# Designing a minibinder against TtgR

How can a small protein cover exposed hydrophobic side chains while also accommodating the charged ones around them? That is the problem posed by this mostly helical site on TtgR, an HTH-type transcriptional regulator from Alphaproteobacteria.

The target sequence is: MENLREKILEAAVRAFMRFGVNRTRMHDIASEAGVARQTVYSNYKNKNEILCVSIRHFSDQSLVAVQKEWSALETLEDKLSAYYKHSIIPSFKVITASPDARDMIGGFNAEGKAATLEAQATNITACAEMLAHYSFQGHSAEQLAEYLVLSSLGIRDHARDETQLLTLLNTQKLGLLALLT

The starting binder, 66 residues long, is: DDDDDDVNAPITDEELEETAREFLEENPEVAEVAASLGGKGARRYLLFLFLLAGVIIRARRRRRRR

This is the structural model for those sequences.
Amino acid sequence: MENLREKILEAAVRAFMRFGVNRTRMHDIASEAGVARQTVYSNYKNKNEILCVSIRHFSDQSLVAVQKEWSALETLEDKLSAYYKHSIIPSFKVITASPDARDMIGGFNAEGKAATLEAQATNITACAEMLAHYSFQGHSAEQLAEYLVLSSLGIRDHARDETQLLTLLNTQKLGLLALLT
Amino acid sequence: DDDDDDVNAPITDEELEETAREFLEENPEVAEVAASLGGKGARRYLLFLFLLAGVIIRARRRRRRR
């Protein structure tokens, strides 16, 4: 059930911390959770799926925080600022915490890449729903949501430091505001 | 101390909590997201931050080795 799946996820994170992600095996996770290995496999295909779920939770919960704040905001300017505050800036702080942190989140294997694309799609959908409340010159809300999400992630991934991050995000914000009709 | 290969030693709960606290103090934007969440969401977000703290601790241990 949901509690068992969460219990296993929490045990997996403890094992990842104790042994490192690469050294952790599924039986270590089962031992940490106090369940049979088959119970772990009934809930998660492998440790990479468990890691991907943890990363997805980080992204998804950042978006939950954005959407809570959006419900109290009126202007597009404030809603864009809330998006940067909860989704882009915190993840920049995480990926710049160490090269190993960037590698953990980025992942070069198929599961990590798929999880990243799913998180992007979730954010694009949420941003498109938000942008649909406004009218834009020559652009659909969906087109601008793709632009907002993908280009802000590009800015996050490539900014030299926080000053450049904030400058480029402000430029994106001003560009989007200029399209309002 | 006397052992050469402490990088892979298990991380204690105290090290983990201290590192996570330091990260949140240095990065108020992350702390604000955690504070705005409730219940299960906050647990999921903080669980990931503990994973991050473990990564930071092992990276620090590597830098102390030659």
């Amino acid at each position: 059930m949901e509690n068992l799946r969460e219990k296993i996820l929490e045990a997996a994170v403890r094992a990842f911390m104790r042994f490192g992600v690469n050294r952790t095996r599924m039986h270590d996770i089962a031992s940490e959770a106090g369940v049979a290995r088959q119970t772990v496999y009934s809930n998660y295909k492998n440790k990479n799926e468990i890691l991907c779920v943890s990363i997805r939770h980080f992204s998804d919960q950042s978006l939950v925080a954005v959407q809570k704040e959006w419900s109290a905001l009126e202007t597009l300017e404030d809603k864009l600022s809330a998006y940067y505050k909860h989704s882009i800036i915190p993840s920049f702080k995480v990926i710049t915490a160490s090269p190993d942190a960037r590698d953990m989140i980025g992942g070069f294997n198929a599961e990590g890449k798929a999880a990243t694309l799913e998180a992007q799609a979730t954010n694009i959908t949420a941003c498109a729903e938000m942008l649909a409340h406004y009218s834009f010159q020559g652009h659909s809300a969906e087109q601008l949501a793709e632009y907002l999400v993908l280009s802000s992630l590009g800015i996050r991934d490539h900014a030299r430091d926080e000053t450049q991050l904030l400058t480029l995000l402000n430029t994106q914000k001003l560009g989007l505001l200029a399209l309002l009709t | 101390d006397d052992d050469d290969d402490d990088v892979n030693a298990p991380i204690t709960d105290e090290e983990l909590e201290e590192t996570a606290r330091e990260f949140l103090e240095e990065n108020p934007e992350v702390a604000e997201v955690a504070a705005s969440l409730g219940g299960k969401g906050a647990r999921r977000y903080l669980l990931f931050l503990f994973l991050l703290a473990g990564v930071i601790i092992r990276a620090r241990r590597r830098r102390r080795r030659r």

Each design applies substitutions to the parent sequence, meaning the best one so far. All structures and outcomes here are model predictions, and none comes from an experiment.

1. What do L16N and L37T do to the starting binder? The modelled interaction gets much weaker. Binder L16 originally rests against target M17, and binder L37 against target Q61 and V64. With both made polar, the model cannot place the binder reliably. Lost hydrophobic contact is a plausible cause, though neither substitution is tested alone.

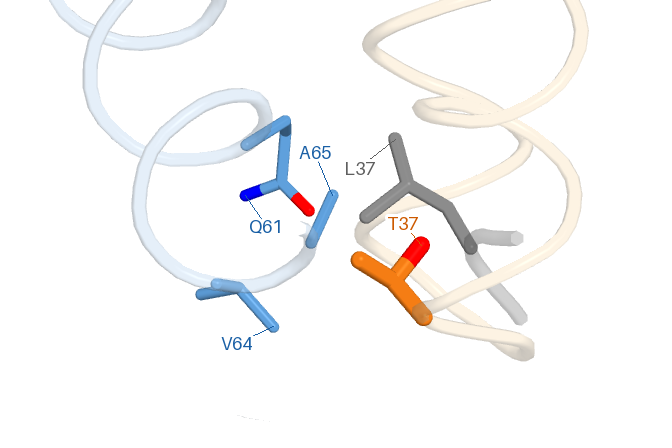
L37T beside target Q61, V64 and A65, with the old side chain gray, the new one orange and target residues blue. Each close-up shows one of several predicted models, with close polar atoms joined by dashes; only those that persist from model to model count as bonds in the text.

2. How does V33T, in the binder's second helix, fare? It is predicted to boost binding and joins the parent sequence. Valine lies against target H86, and threonine keeps that contact while adding a hydrogen bond. The gain probably comes from offering the histidine a hydroxyl with almost no change in shape.

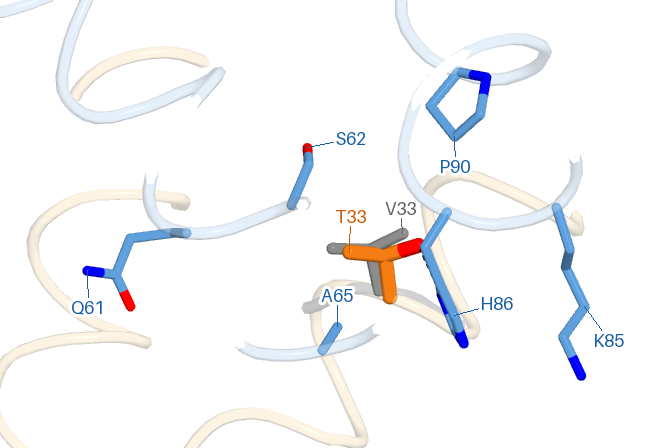
V33T with target H86 and its neighbors, including K85 and P90.

3. What about E29D with T33V? This design is far less likely to bind, by the model, which finds no dependable arrangement for it. Binder E29 had touched target I89 and P90 and formed a salt bridge with K93. Since T33V merely restores the starting residue, the shorter aspartate is the main suspect, perhaps falling short of the lysine.

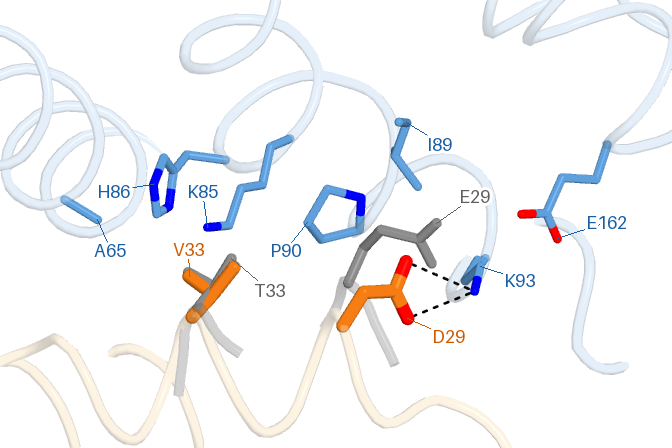
E29D and T33V near target H86, I89, P90 and K93.

4. What happens with R44W and L47M in the third helix? The predicted effect is positive, and both are kept. Binder W44 gives up arginine's salt bridge to target E6 but lies across E6, L9, E10 and H57, while binder K40 now pairs with that E6. Binder M47 retains target E10 and V13 and trades L9 for M17. Better nonpolar coverage may explain the joint gain.

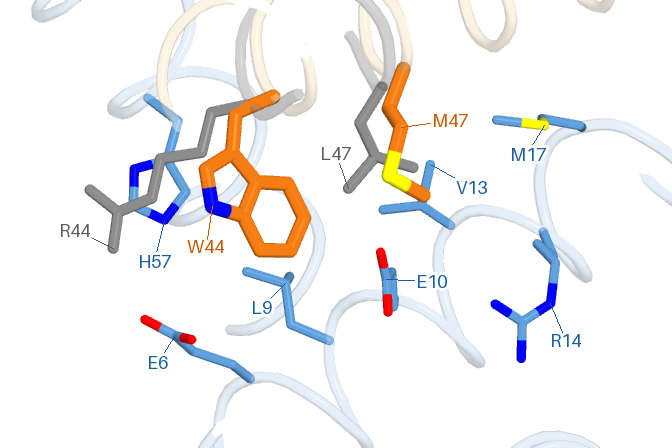
R44W and L47M among target E6, L9, E10, V13, M17 and H57.

5. How do T33Y and K40E affect the design? They are predicted to be strongly deleterious, and no reliable complex emerges. Tyrosine may be too bulky where threonine bonds to target H86, and glutamate replaces the salt bridge to target E6 with a likely repulsion. Either could be responsible.

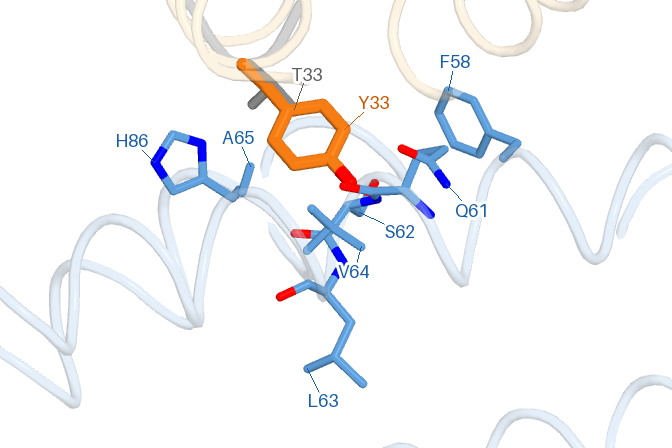
T33Y laid onto the earlier design's pose, near target Q61, S62, A65 and H86.

6. What follows from I11W and E32H? Predicted binding drops sharply. In a binder loop, W11 keeps the backbone hydrogen bond to target R18 but loses isoleucine's packing there. In the second helix, H32 only grazes target K85, glutamate's salt bridge partner. These losses apparently outweigh new contacts elsewhere.

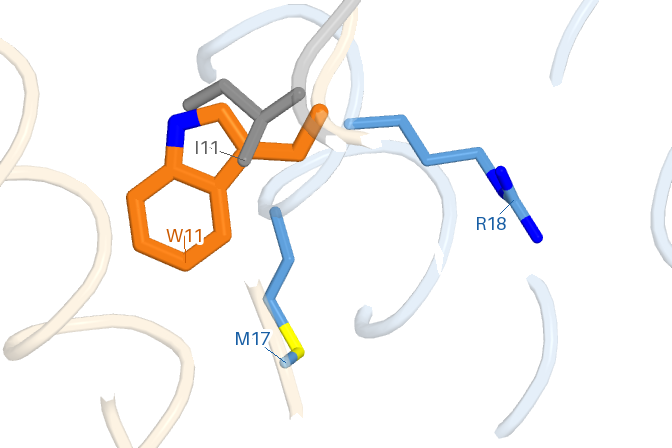
I11W beside target M17 and R18.

7. And I11V with E32D? The pair is predicted to be neutral, so the parent sequence stands. Valine preserves both interactions with target R18, and binder N8 gains a hydrogen bond to target R23. Aspartate has no lasting target contact, which suggests that the bridge to target K85 is not essential.

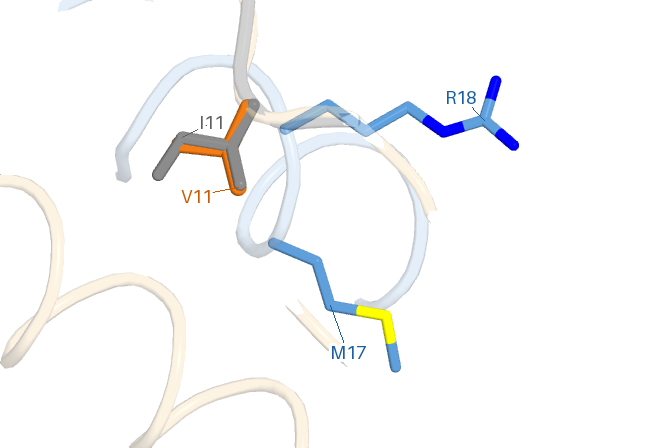
I11V beside target M17 and R18.

8. What do D6E and E17R change? The modelled interaction stays about the same, and neither is kept. Binder positions 6, in the opening loop, and 17, in the first helix, make no sustained contact with the target before or after, which probably explains why even a charge reversal matters little.

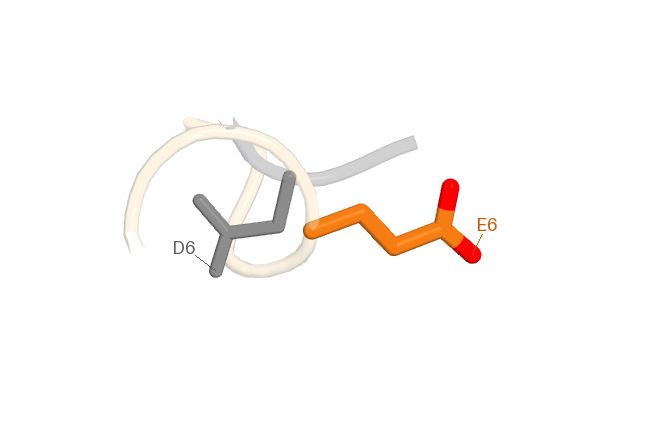
D6E, with no target residue close enough to draw.

9. How does F48L fare in the third helix? It is predicted to diminish binding. Phenylalanine reaches a hydrophobic cluster of target I55, F58, V94, M104 and I105. Leucine retains only F58 of these, otherwise meeting target S54 and H57. The smaller side chain seems unable to fill the same space.

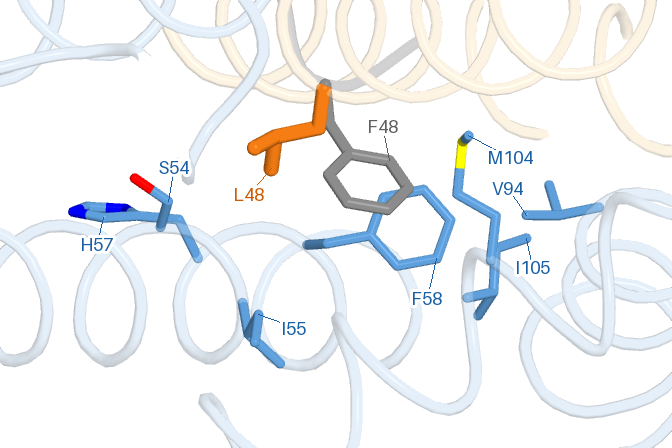
F48L among target S54, I55, H57, F58, V94, M104 and I105.

10. What if I11V comes with A34H? The modelled interaction gets stronger, and both enter the parent sequence. Valine again holds target R18, and binder N8 again bonds to target R23, as in the neutral design 7. Binder position 34, in the second helix, has no persistent target contact with either residue, so the contacts do not settle why this pair helps.

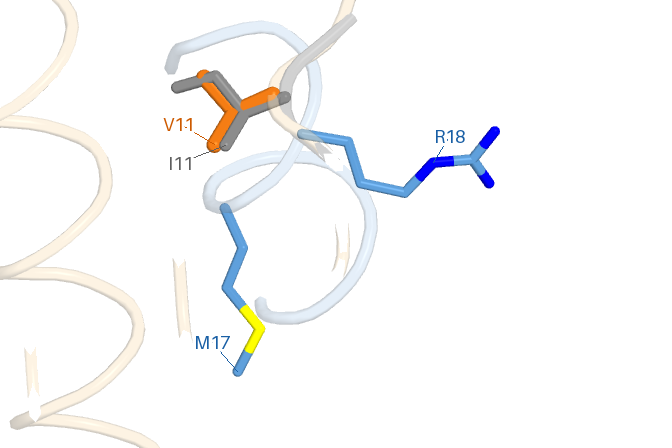
I11V next to target M17 and R18.

11. What comes of E32Q and G41D? The predicted effect is negative. Glutamine loses the salt bridge to target K85. Aspartate, in the third helix, adds a hydrogen bond to target Q61 and contact with V64, but binder W44 parts from target H57. A side chain replacing glycine may disturb its neighbors, though the two substitutions are not separated.

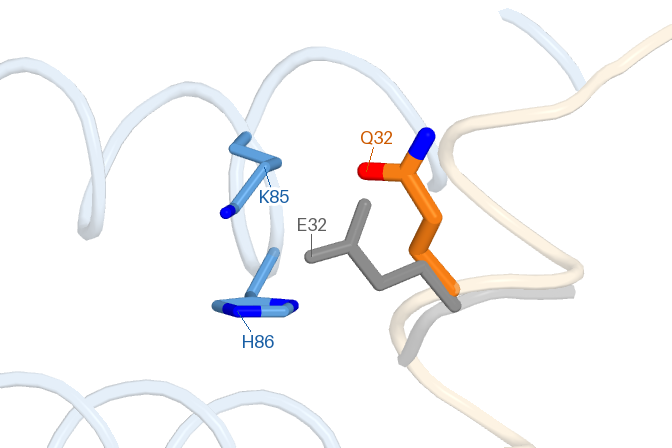
E32Q near target K85 and H86.

12. How does the third helix respond to Y45H? The design is less likely to bind, by the model. Tyrosine spans target F58 and Q61, whereas histidine reaches only F58. Binder T33 and M47 also lose packing against target H86 and M17, respectively, hinting that the smaller, more polar ring loosens the wider fit.

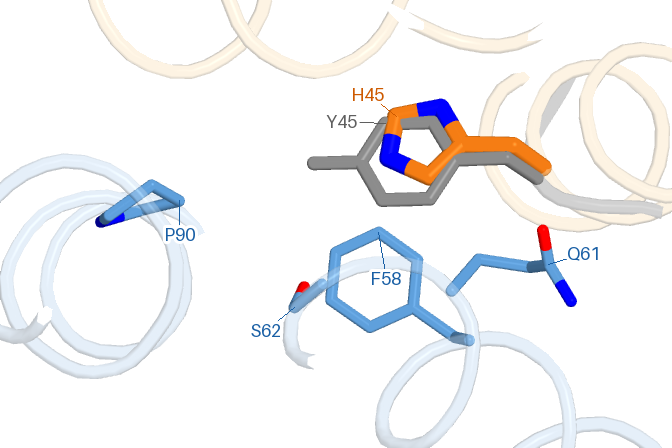
Y45H with target F58, Q61, S62 and P90.

13. What does A9Y do in the opening loop? Predicted binding is essentially unchanged, and alanine stays. Both side chains only brush target R18, so the added ring apparently finds little to cover. An extra hydrogen bond from binder R58 to the backbone of target R18 brings no evident benefit.

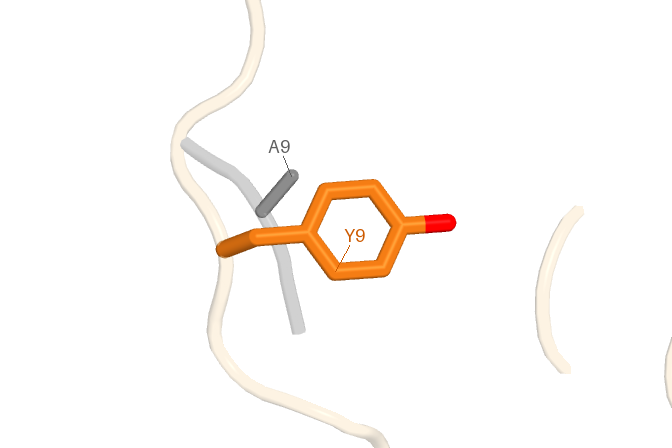
A9Y, with no target residue near enough to show.

14. What is the effect of L37M with R58S? Together they are predicted to diminish binding greatly. In the loop before the third helix, methionine keeps target Q61 but loses V64 and A65. Within that helix, serine forfeits arginine's hydrogen bonds to the backbone of target F16 and M17, presumably for lack of reach. Both losses may contribute.

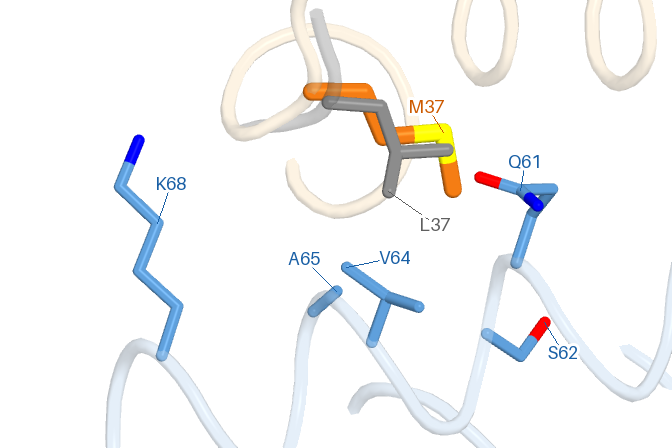
L37M near target Q61, V64, A65 and K68.

15. How about L52V in the third helix? It is predicted to be neutral and is not carried forward. Valine meets target V94 just as leucine does, so a smaller hydrophobic residue seems sufficient here.

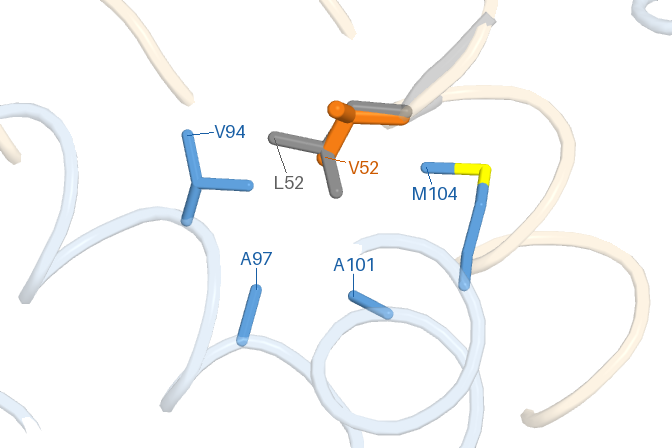
L52V with target V94, A97, A101 and M104.

16. Where do W44N and Y45M lead? The modelled interaction becomes far weaker. Binder M45 still touches target F58 and Q61, but binder N44 only skims target E6, H57 and Q61, and no longer covers L9 or E10. That points toward the small, polar asparagine without isolating it.

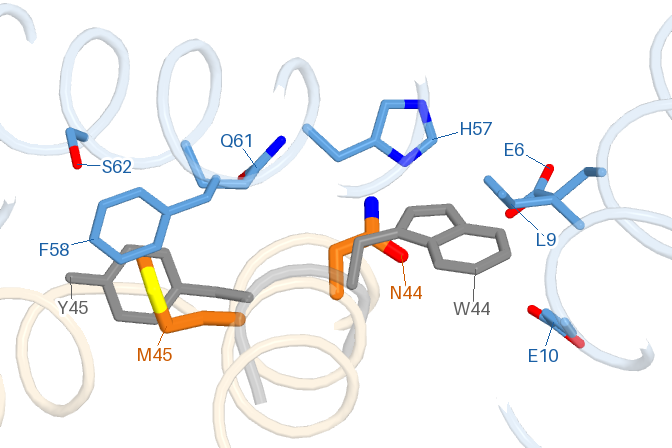
W44N and Y45M among target E6, L9, E10, H57, F58 and Q61.

17. What happens with S36A and W44L? The predicted effect is negligible, and the parent sequence is retained. Binder position 36 bonds to target K68 through its backbone, which alanine preserves. Leucine keeps only target H57, while binder K40 settles against target E6. Alongside design 16, this suggests that hydrophobic character at position 44 matters more than tryptophan's full spread.

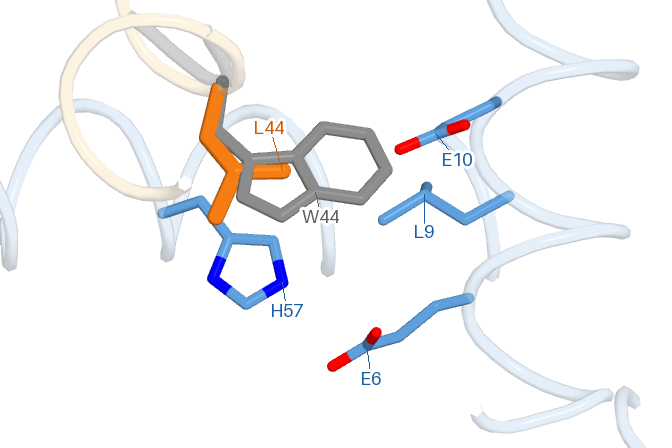
W44L beside target E6, L9, E10 and H57.

18. How do E32D and H34P fare together? They are predicted to be highly deleterious. Aspartate loses the bridge to target K85, but design 7 tolerates that. Proline has no stable target contact, yet may distort the second helix. Consistent with this, binder E29 and T33 lose packing against target P90 and H86, respectively.

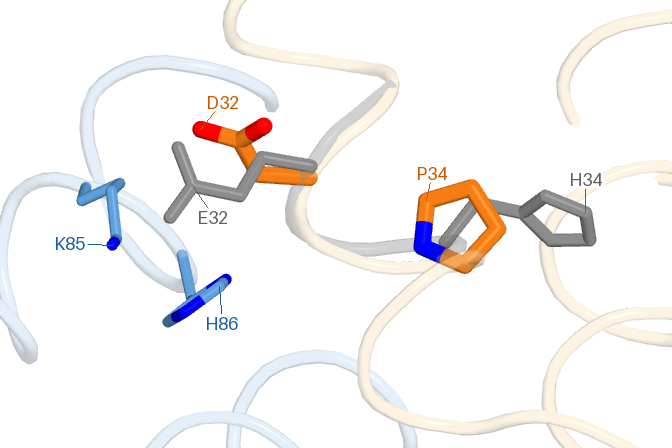
E32D and H34P with target K85 and H86.

The best overall is design 10, which carries I11V, V33T, A34H, R44W and L47M. By the model, it has a confident interface and is far more likely to bind than the starting design.

Its sequence is: DDDDDDVNAPVTDEELEETAREFLEENPEVAETHASLGGKGARWYLMFLFLLAGVIIRARRRRRRR

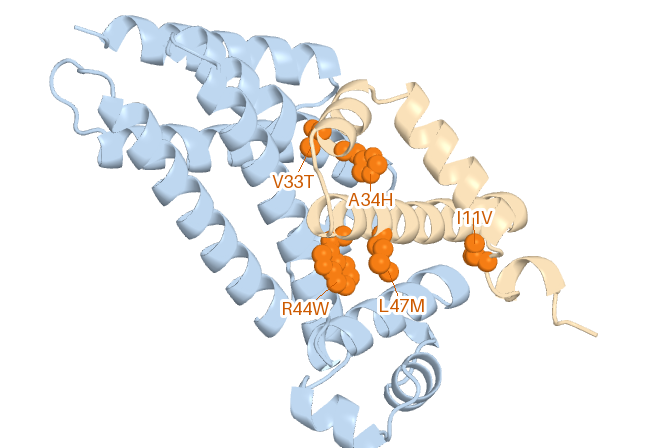
The final complex, with the target pale blue, the binder pale orange and side chains that differ from the start as orange spheres.

The predictions favor a hydrophobic face on the binder's third helix: phenylalanine at 48 for the cluster around target F58, tyrosine at 45, tryptophan or leucine at 44, and methionine at 47, with leucine or valine acceptable at 52. Around that face, they favor a small hydroxyl residue at 33 for target H86 and glutamate at 29 for target K93. Paired substitutions give less direct support for keeping binder L16, L37, K40 and R58, and a branched aliphatic residue at 11. The predictions argue against shrinking the rings at 45 and 48 and, more tentatively, against a small polar residue at 44, bulk at 11 or 33, an acid facing target E6, and proline within the second helix.